Interviewer: The starting design is an 81-residue minibinder, and its target is 8-oxo-dGTP diphosphatase from Spirochaetota.

Target sequence: MRSMRVVAAVIIKDGRIFAAQRNAFGPLAGKWEFPGGKIKEGESPVCALKREIREELGIEIEVHSPFLTVDHSYPTFDITLESYRCSLTEGTITLNEHLSCGWFSLEELERLDWAAADLPIVSHLGRELG

Starting design: DEVEEIKEAARIVQKNLRRLRENYRRFNVSPRQFRRLRRIIRRIRRGFRRNFFFMSEKERRELKRRLREIKELLKEVEEMQ

How does the binder sit?

Designer: It has no reliably predicted position on the target. Every structure and binding verdict here comes from a computed interface, with nothing measured.

Interviewer: Each round alters the best binder so far, the parent sequence. To begin, what does p.Arg26Asp + p.Asn28Lys do to affinity?

Designer: It raises predicted affinity, and this becomes the parent sequence. The binder now has a defined position. Its loop residue Lys28 lies against target Thr92 and Thr94 and forms backbone-to-backbone hydrogen bonds with target Ile93 and Leu95, much as neighbouring strands pair. Binder Asp26, in helix 1, reverses a charge but makes no lasting contact. Either substitution could be responsible.

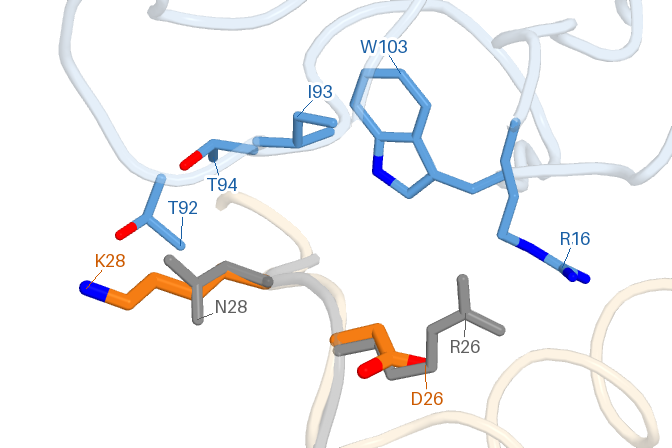
Binder p.Arg26Asp + p.Asn28Lys near target Thr92, Ile93 and Thr94, with old side chains gray, new ones orange and target residues blue. These views use one predicted model apiece and draw its polar contacts as dashes; the text follows the consensus of the predictions, so the two can differ.

Interviewer: Rate p.Leu20Tyr + p.Lys28Arg: helps, hurts, or neutral?

Designer: It hurts predicted binding. Binder Leu20, in helix 1, grazes target Leu95 and Leu99 in the parent sequence, while Lys28 lies along the target loop. The variant cannot be placed reliably. Tyrosine may be too bulky there, though this round cannot separate the substitutions.

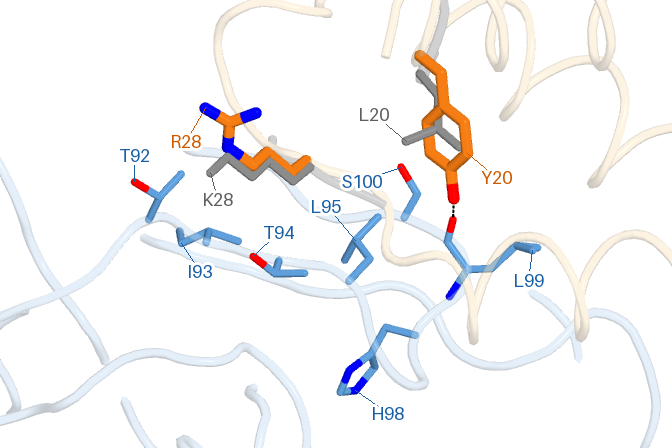
Binder p.Leu20Tyr + p.Lys28Arg with target Thr92, Thr94, Leu95 and Leu99.

Interviewer: Is p.Ile40Met + p.Arg43Gly an upgrade over the parent sequence?

Designer: No, it's a predicted downgrade. Both original residues, in binder helix 2, rest against target Phe25. Methionine keeps that contact and reaches target Ala24 and Leu99, but glycine has no side chain to offer. Binder Glu5 also loses target Phe25, and binder Arg19 loses target Trp32. Glycine may both uncover the Phe25 ring and loosen the helix.

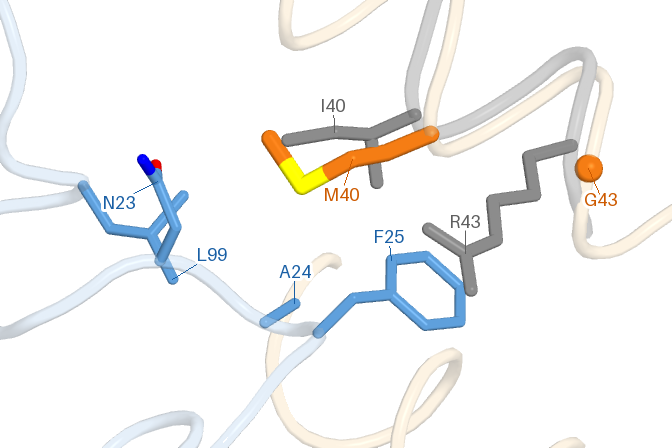
Binder p.Ile40Met + p.Arg43Gly with target Ala24, Phe25 and Leu99.

Interviewer: What consequence does p.Ile12Phe + p.Lys28Met have for binding?

Designer: Predicted binding becomes much weaker. Binder Ile12, in helix 1, fits against target Ala24, Ala29 and Gly30, whereas the variant has no dependable placement. Such small residues let a helix approach closely, so a phenyl ring may not fit. Losing the charge of binder Lys28 could also matter.

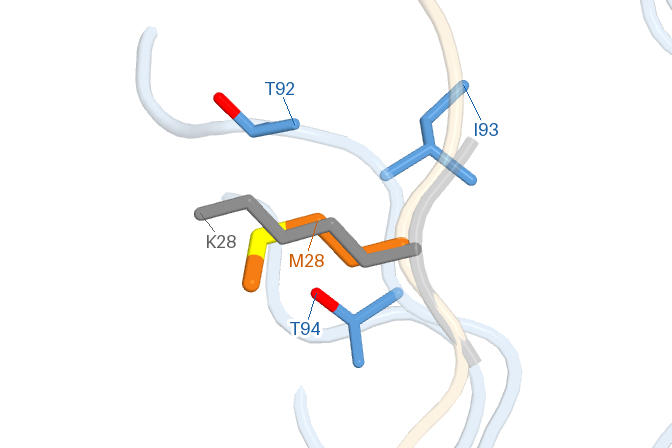
Binder p.Lys28Met with target Thr92, Ile93 and Thr94.

Interviewer: What does p.Arg32Tyr do to affinity?

Designer: It reduces predicted affinity. Arginine and tyrosine at this helix 2 position both just brush target Asn96, so the contacts don't explain the loss.

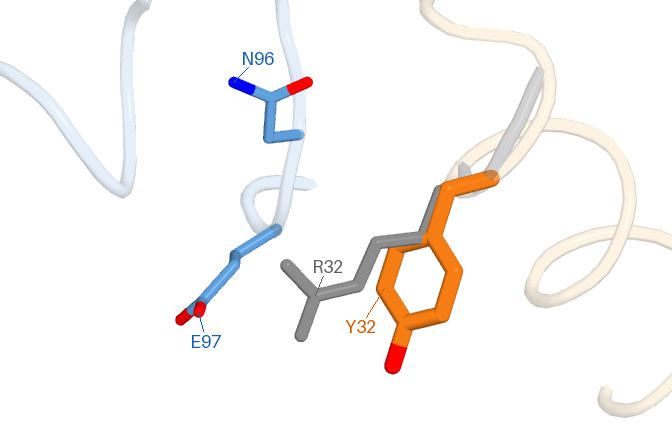
Binder p.Arg32Tyr with target Asn96 and Glu97.

Interviewer: Does p.Asn23Gln help, hurt, or neither?

Designer: It's neutral in the prediction, and isn't kept. Binder Asn23, in helix 1, has no stable partner, and the longer glutamine only skims target Cys101. Binder Arg36 also meets target Glu97, without evident benefit.

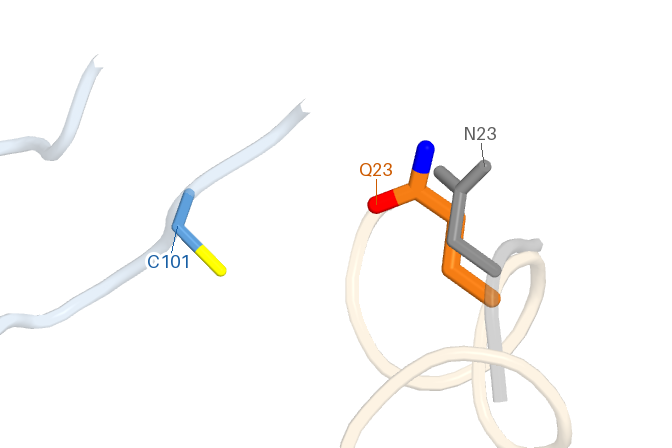
Binder p.Asn23Gln with target Cys101.

Interviewer: Is p.Lys28Arg alone an upgrade?

Designer: No, it's a predicted sideways move, so lysine stays. Arginine lies against target Thr92 and Thr94 just as lysine does, and the backbone bonds to target Ile93 and Leu95 persist. Either long, positive side chain seems to serve, which points to p.Leu20Tyr as the trouble in the second round.

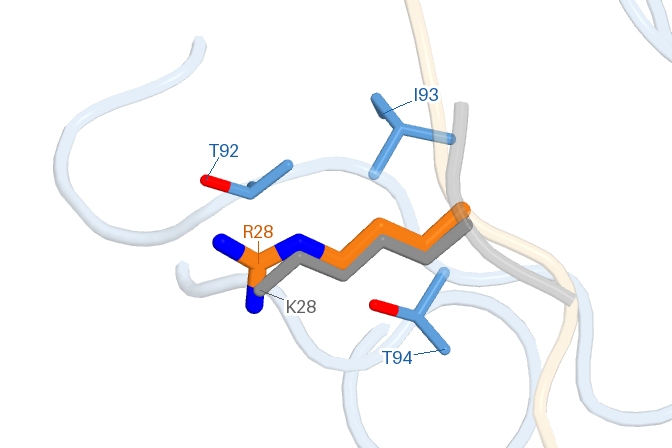
Binder p.Lys28Arg with target Thr92, Ile93 and Thr94.

Interviewer: What happens to binding with p.Phe27Ile?

Designer: Predicted binding becomes stronger, and isoleucine joins the parent sequence. In the binder loop, phenylalanine spreads across target Ile93, Cys101, Gly102 and Trp103. Isoleucine instead nestles against target Leu95 and Cys101, while binder Asn16 gains contact with target Ser100. The smaller, branched side chain may let the binder seat better on this hydrophobic patch.

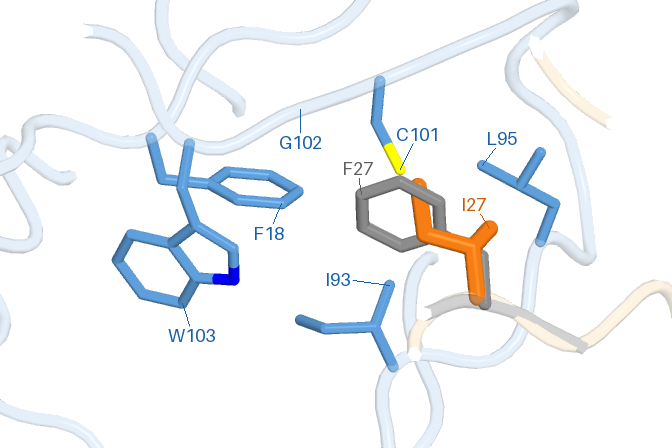
Binder p.Phe27Ile with target Ile93, Leu95, Cys101, Gly102 and Trp103.

Interviewer: And what does p.Ile27Leu do to affinity?

Designer: It reduces modelled affinity. Leucine keeps target Cys101 but loses target Leu95, and binder Asn16 parts from target Ser100. Leucine and isoleucine are the same size, so shape probably matters, with branching next to the backbone suiting this spot.

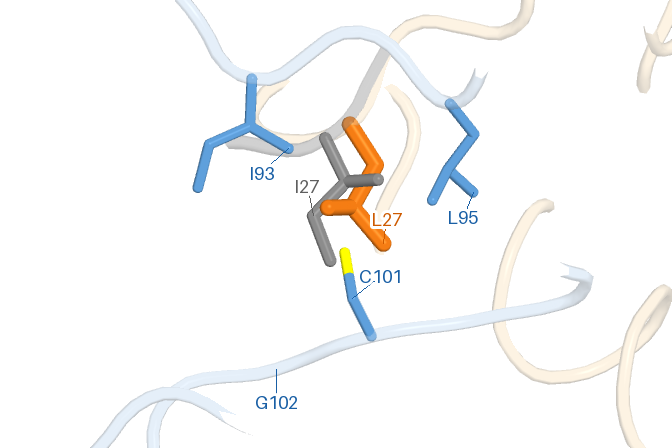
Binder p.Ile27Leu with target Ile93, Leu95 and Cys101.

Interviewer: How do you rate p.Arg18Gln + p.Asn23Gln?

Designer: It hurts predicted binding. Binder Gln23 hydrogen-bonds to the backbone of target Cys101, and binder Ile27 gains target Ile93, so the contacts don't account for it. Position 18, in helix 1, has no persistent target contact with either residue. Removing its arginine might affect charge balance or helix stability.

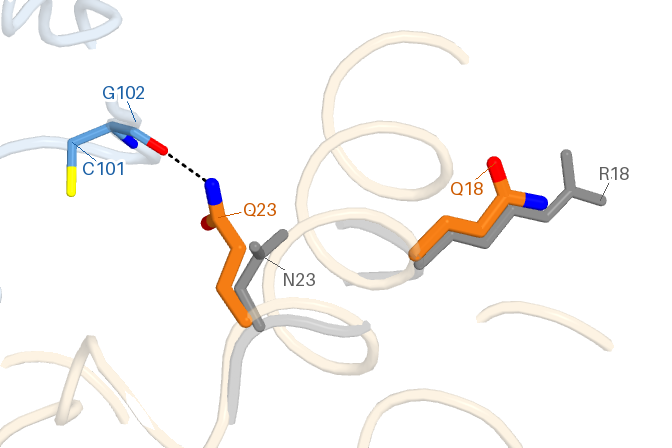
Binder p.Arg18Gln + p.Asn23Gln with target Cys101 and Gly102.

Interviewer: Is p.Lys28Leu + p.Arg32Glu an upgrade?

Designer: No, it's a computed downgrade. Leucine preserves the loop's backbone bonds and its contacts with target Thr92 and Thr94. Glutamate gives up arginine's light touch on target Asn96 and Glu97. Together they make the binder more negative near that acidic Glu97, which may be unfavorable.

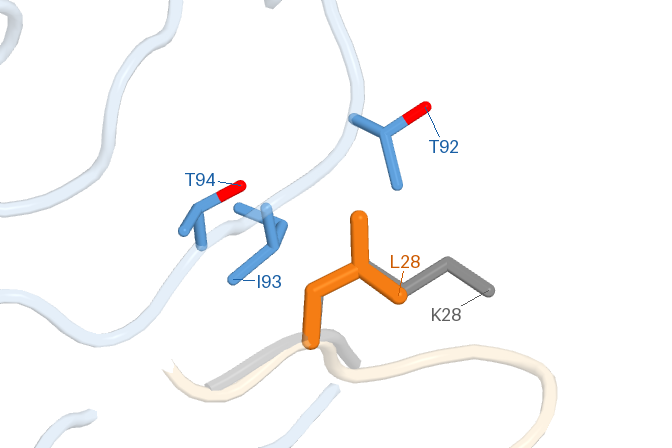
Binder p.Lys28Leu with target Thr92, Ile93 and Thr94.

Interviewer: What consequence does p.Arg19Ile + p.Ile70Ser have?

Designer: Binding is predicted to become much weaker. Binder Arg19, in helix 1, lies against target Trp32 and Phe104, aromatic rings that suit its long chain and flat, charged tip. Isoleucine reaches only Trp32. Binder Ile27 shifts from target Leu95 to Ile93, and binder Leu20 picks up that Leu95. Position 70, in helix 3, has no regular target contact, but serine there might weaken the fold.

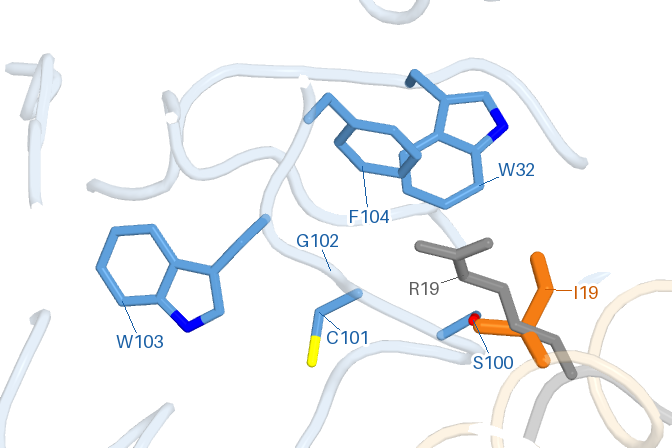
Binder p.Arg19Ile with target Trp32 and Phe104.

Interviewer: What does p.Arg19Ile + p.Gln33Asn do to affinity?

Designer: It sharply reduces predicted affinity. Isoleucine again misses target Phe104. In helix 2, binder Asn33 keeps glutamine's hydrogen bond to the target His98 backbone and adds one to the target Leu95 backbone, but loses target Glu97. Binder Arg36 meets that Glu97, and binder Ile27 gains target Ile93. With both large losses sharing p.Arg19Ile, it is the likely cause.

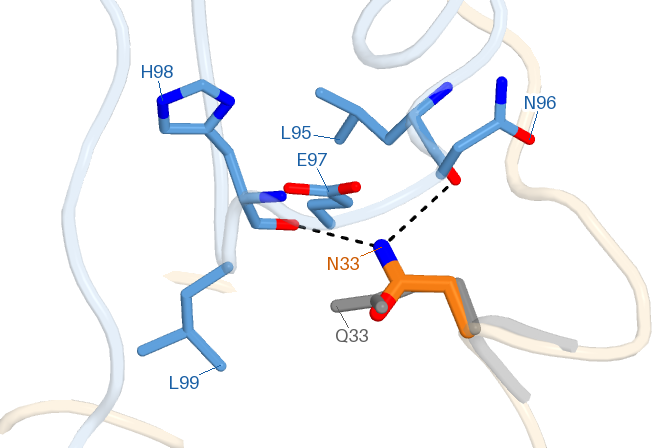
Binder p.Gln33Asn with target Leu95, Asn96, Glu97 and His98.

Interviewer: Rate p.Arg32Lys + p.Gln33Asn.

Designer: Neutral for predicted binding, so the parent sequence stands. Lysine loses the faint contact with target Asn96 and Glu97 but keeps the positive charge. Asparagine bonds to the backbones of target Leu95 and His98 and still lies along target Leu95, Asn96 and Glu97. Its tolerance here strengthens the case against p.Arg19Ile.

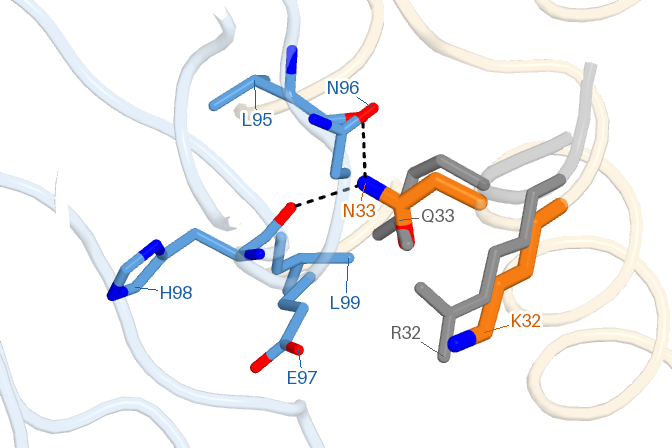
Binder p.Arg32Lys + p.Gln33Asn with target Leu95, Asn96, Glu97 and His98.

Interviewer: Is p.Arg36Glu an upgrade?

Designer: No, it's a sideways move in the prediction, and isn't adopted. Binder Arg36, in helix 2, donates a hydrogen bond to the target Asn96 backbone. Glutamate cannot, and merely grazes target Asn23. That bond appears dispensable.

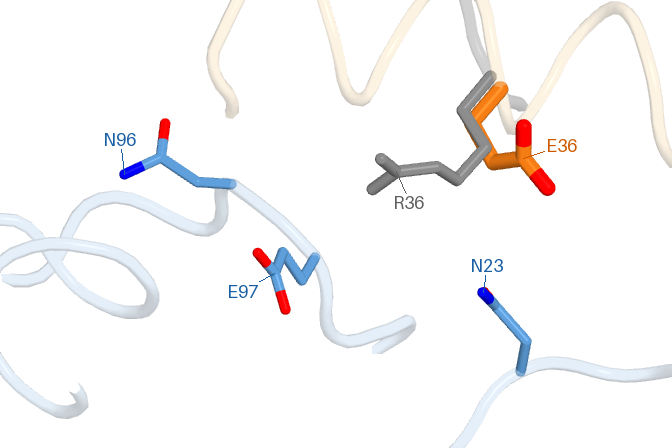
Binder p.Arg36Glu with target Asn23, Asn96 and Glu97.

Interviewer: What follows for binding from p.Arg19Met + p.Gln33Arg?

Designer: Modelled binding becomes much weaker. In the parent sequence, these positions meet target Trp32 and Phe104 and the target loop from Leu95 to His98, but the variant has no settled position. Methionine lacks arginine's charged tip, and arginine may crowd the space glutamine fills. Either could contribute.

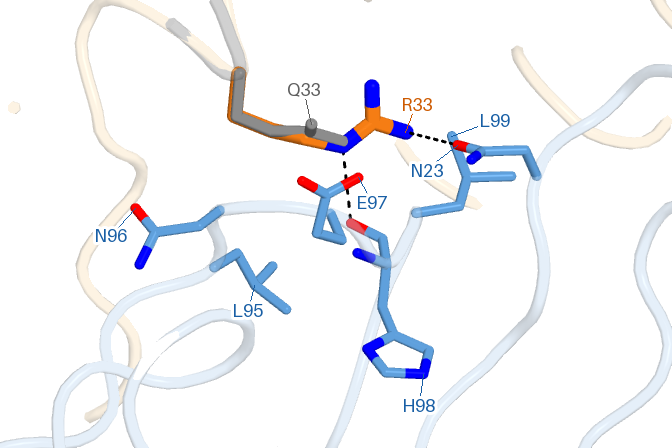
Binder p.Gln33Arg with target Leu95, Asn96, Glu97 and His98.

Interviewer: What does p.Asp26Ser + p.Val29Trp do to affinity?

Designer: It greatly reduces expected affinity. Binder Asp26 lightly touches target Thr92 and Ile93, and binder Val29, in the loop, skims target Thr94 and Leu95. After the substitutions, no trustworthy arrangement emerges. Bulky tryptophan might disrupt the neighbouring backbone pairing, though losing aspartate may matter too.

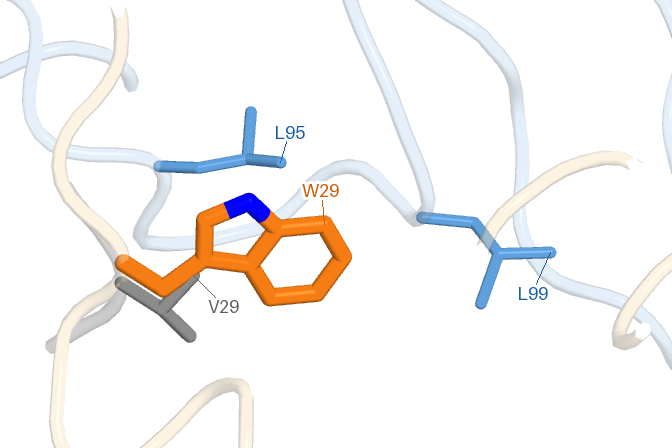
Binder p.Val29Trp with target Leu95 and Leu99.

Interviewer: Rate p.Asn16Ala + p.Asn23Gln: helps, hurts, or neutral?

Designer: It helps predicted binding greatly, and both enter the parent sequence. Binder Asn16, in helix 1, touches target Leu99 and Ser100 and hydrogen-bonds to the Leu99 backbone, whereas alanine simply rests against that leucine. Binder Gln23 bonds to the target Cys101 backbone, binder Leu20 gains target Ser100, and binder Ile27 gains target Ile93. Small, helix-favoring alanine may allow a closer fit. Since p.Asn23Gln brings no gain in earlier rounds, alanine seems important, but it never appears alone and the two may cooperate.

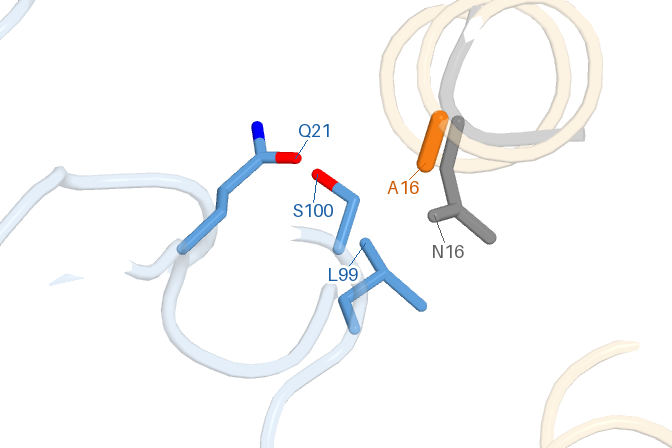
Binder p.Asn16Ala with target Gln21, Leu99 and Ser100.

Interviewer: Is p.Leu37Ile + p.Ile40Leu an upgrade?

Designer: No, it's a predicted sideways move, and isn't kept. In binder helix 2, position 37 brushes target Leu99 either way, while Leu40 keeps target Phe25 and adds target Ala24. Binder Ile6 gains target Phe25, binder Ile12 gains target Ala29, and binder Gln33 bonds to the target Glu97 backbone. Extra contacts need not improve a prediction.

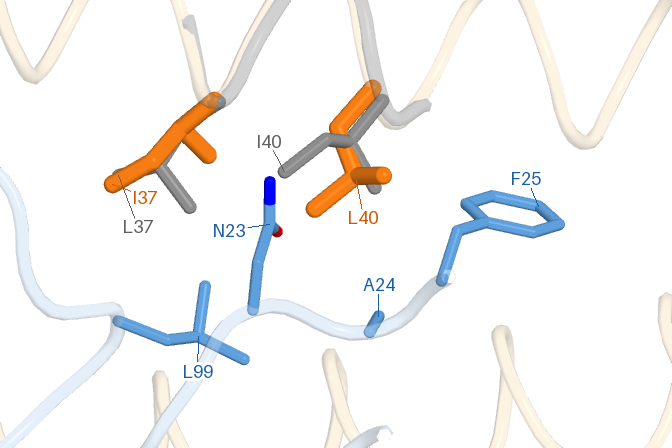
Binder p.Leu37Ile + p.Ile40Leu with target Ala24, Phe25 and Leu99.

Interviewer: Which design comes out best overall?

Designer: The one carrying p.Asn16Ala + p.Asn23Gln + p.Arg26Asp + p.Phe27Ile + p.Asn28Lys. It is predicted to bind far better than the start, with a confidently modelled interface.

Final design: DEVEEIKEAARIVQKALRRLREQYRDIKVSPRQFRRLRRIIRRIRRGFRRNFFFMSEKERRELKRRLREIKELLKEVEEMQ

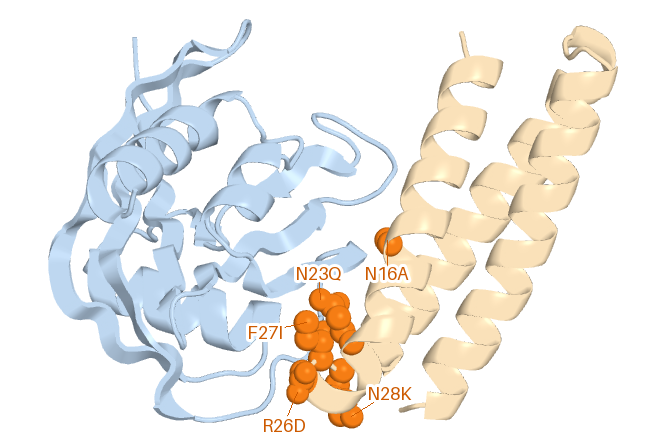
The whole final complex, with the target pale blue, the binder pale orange and side chains that differ from the start as orange spheres.

Interviewer: What does this target want from a binder?

Designer: The predictions favor a binder loop that pairs with the target backbone at Ile93 and Leu95, here through binder Lys28 and Ser30. They prefer a long, positive side chain at 28, and isoleucine over phenylalanine or leucine at 27.

Along binder helix 1, they favor small Ala16 against target Leu99 together with Gln23 bonding to target Cys101, and they favor keeping Arg19 against target Trp32. In helix 2, an amide at 33 suits the target His98 backbone, and isoleucine or leucine at 40 suits target Phe25. Binder Glu5, Ala9, Arg43 and Ile44 also surround that ring.

They disfavor tyrosine at binder position 32, where a positive residue seems safest. Aromatic bulk at 12, 20 or 29, glycine at 43 and replacing Arg19 also look best avoided, though those warnings rest on paired substitutions.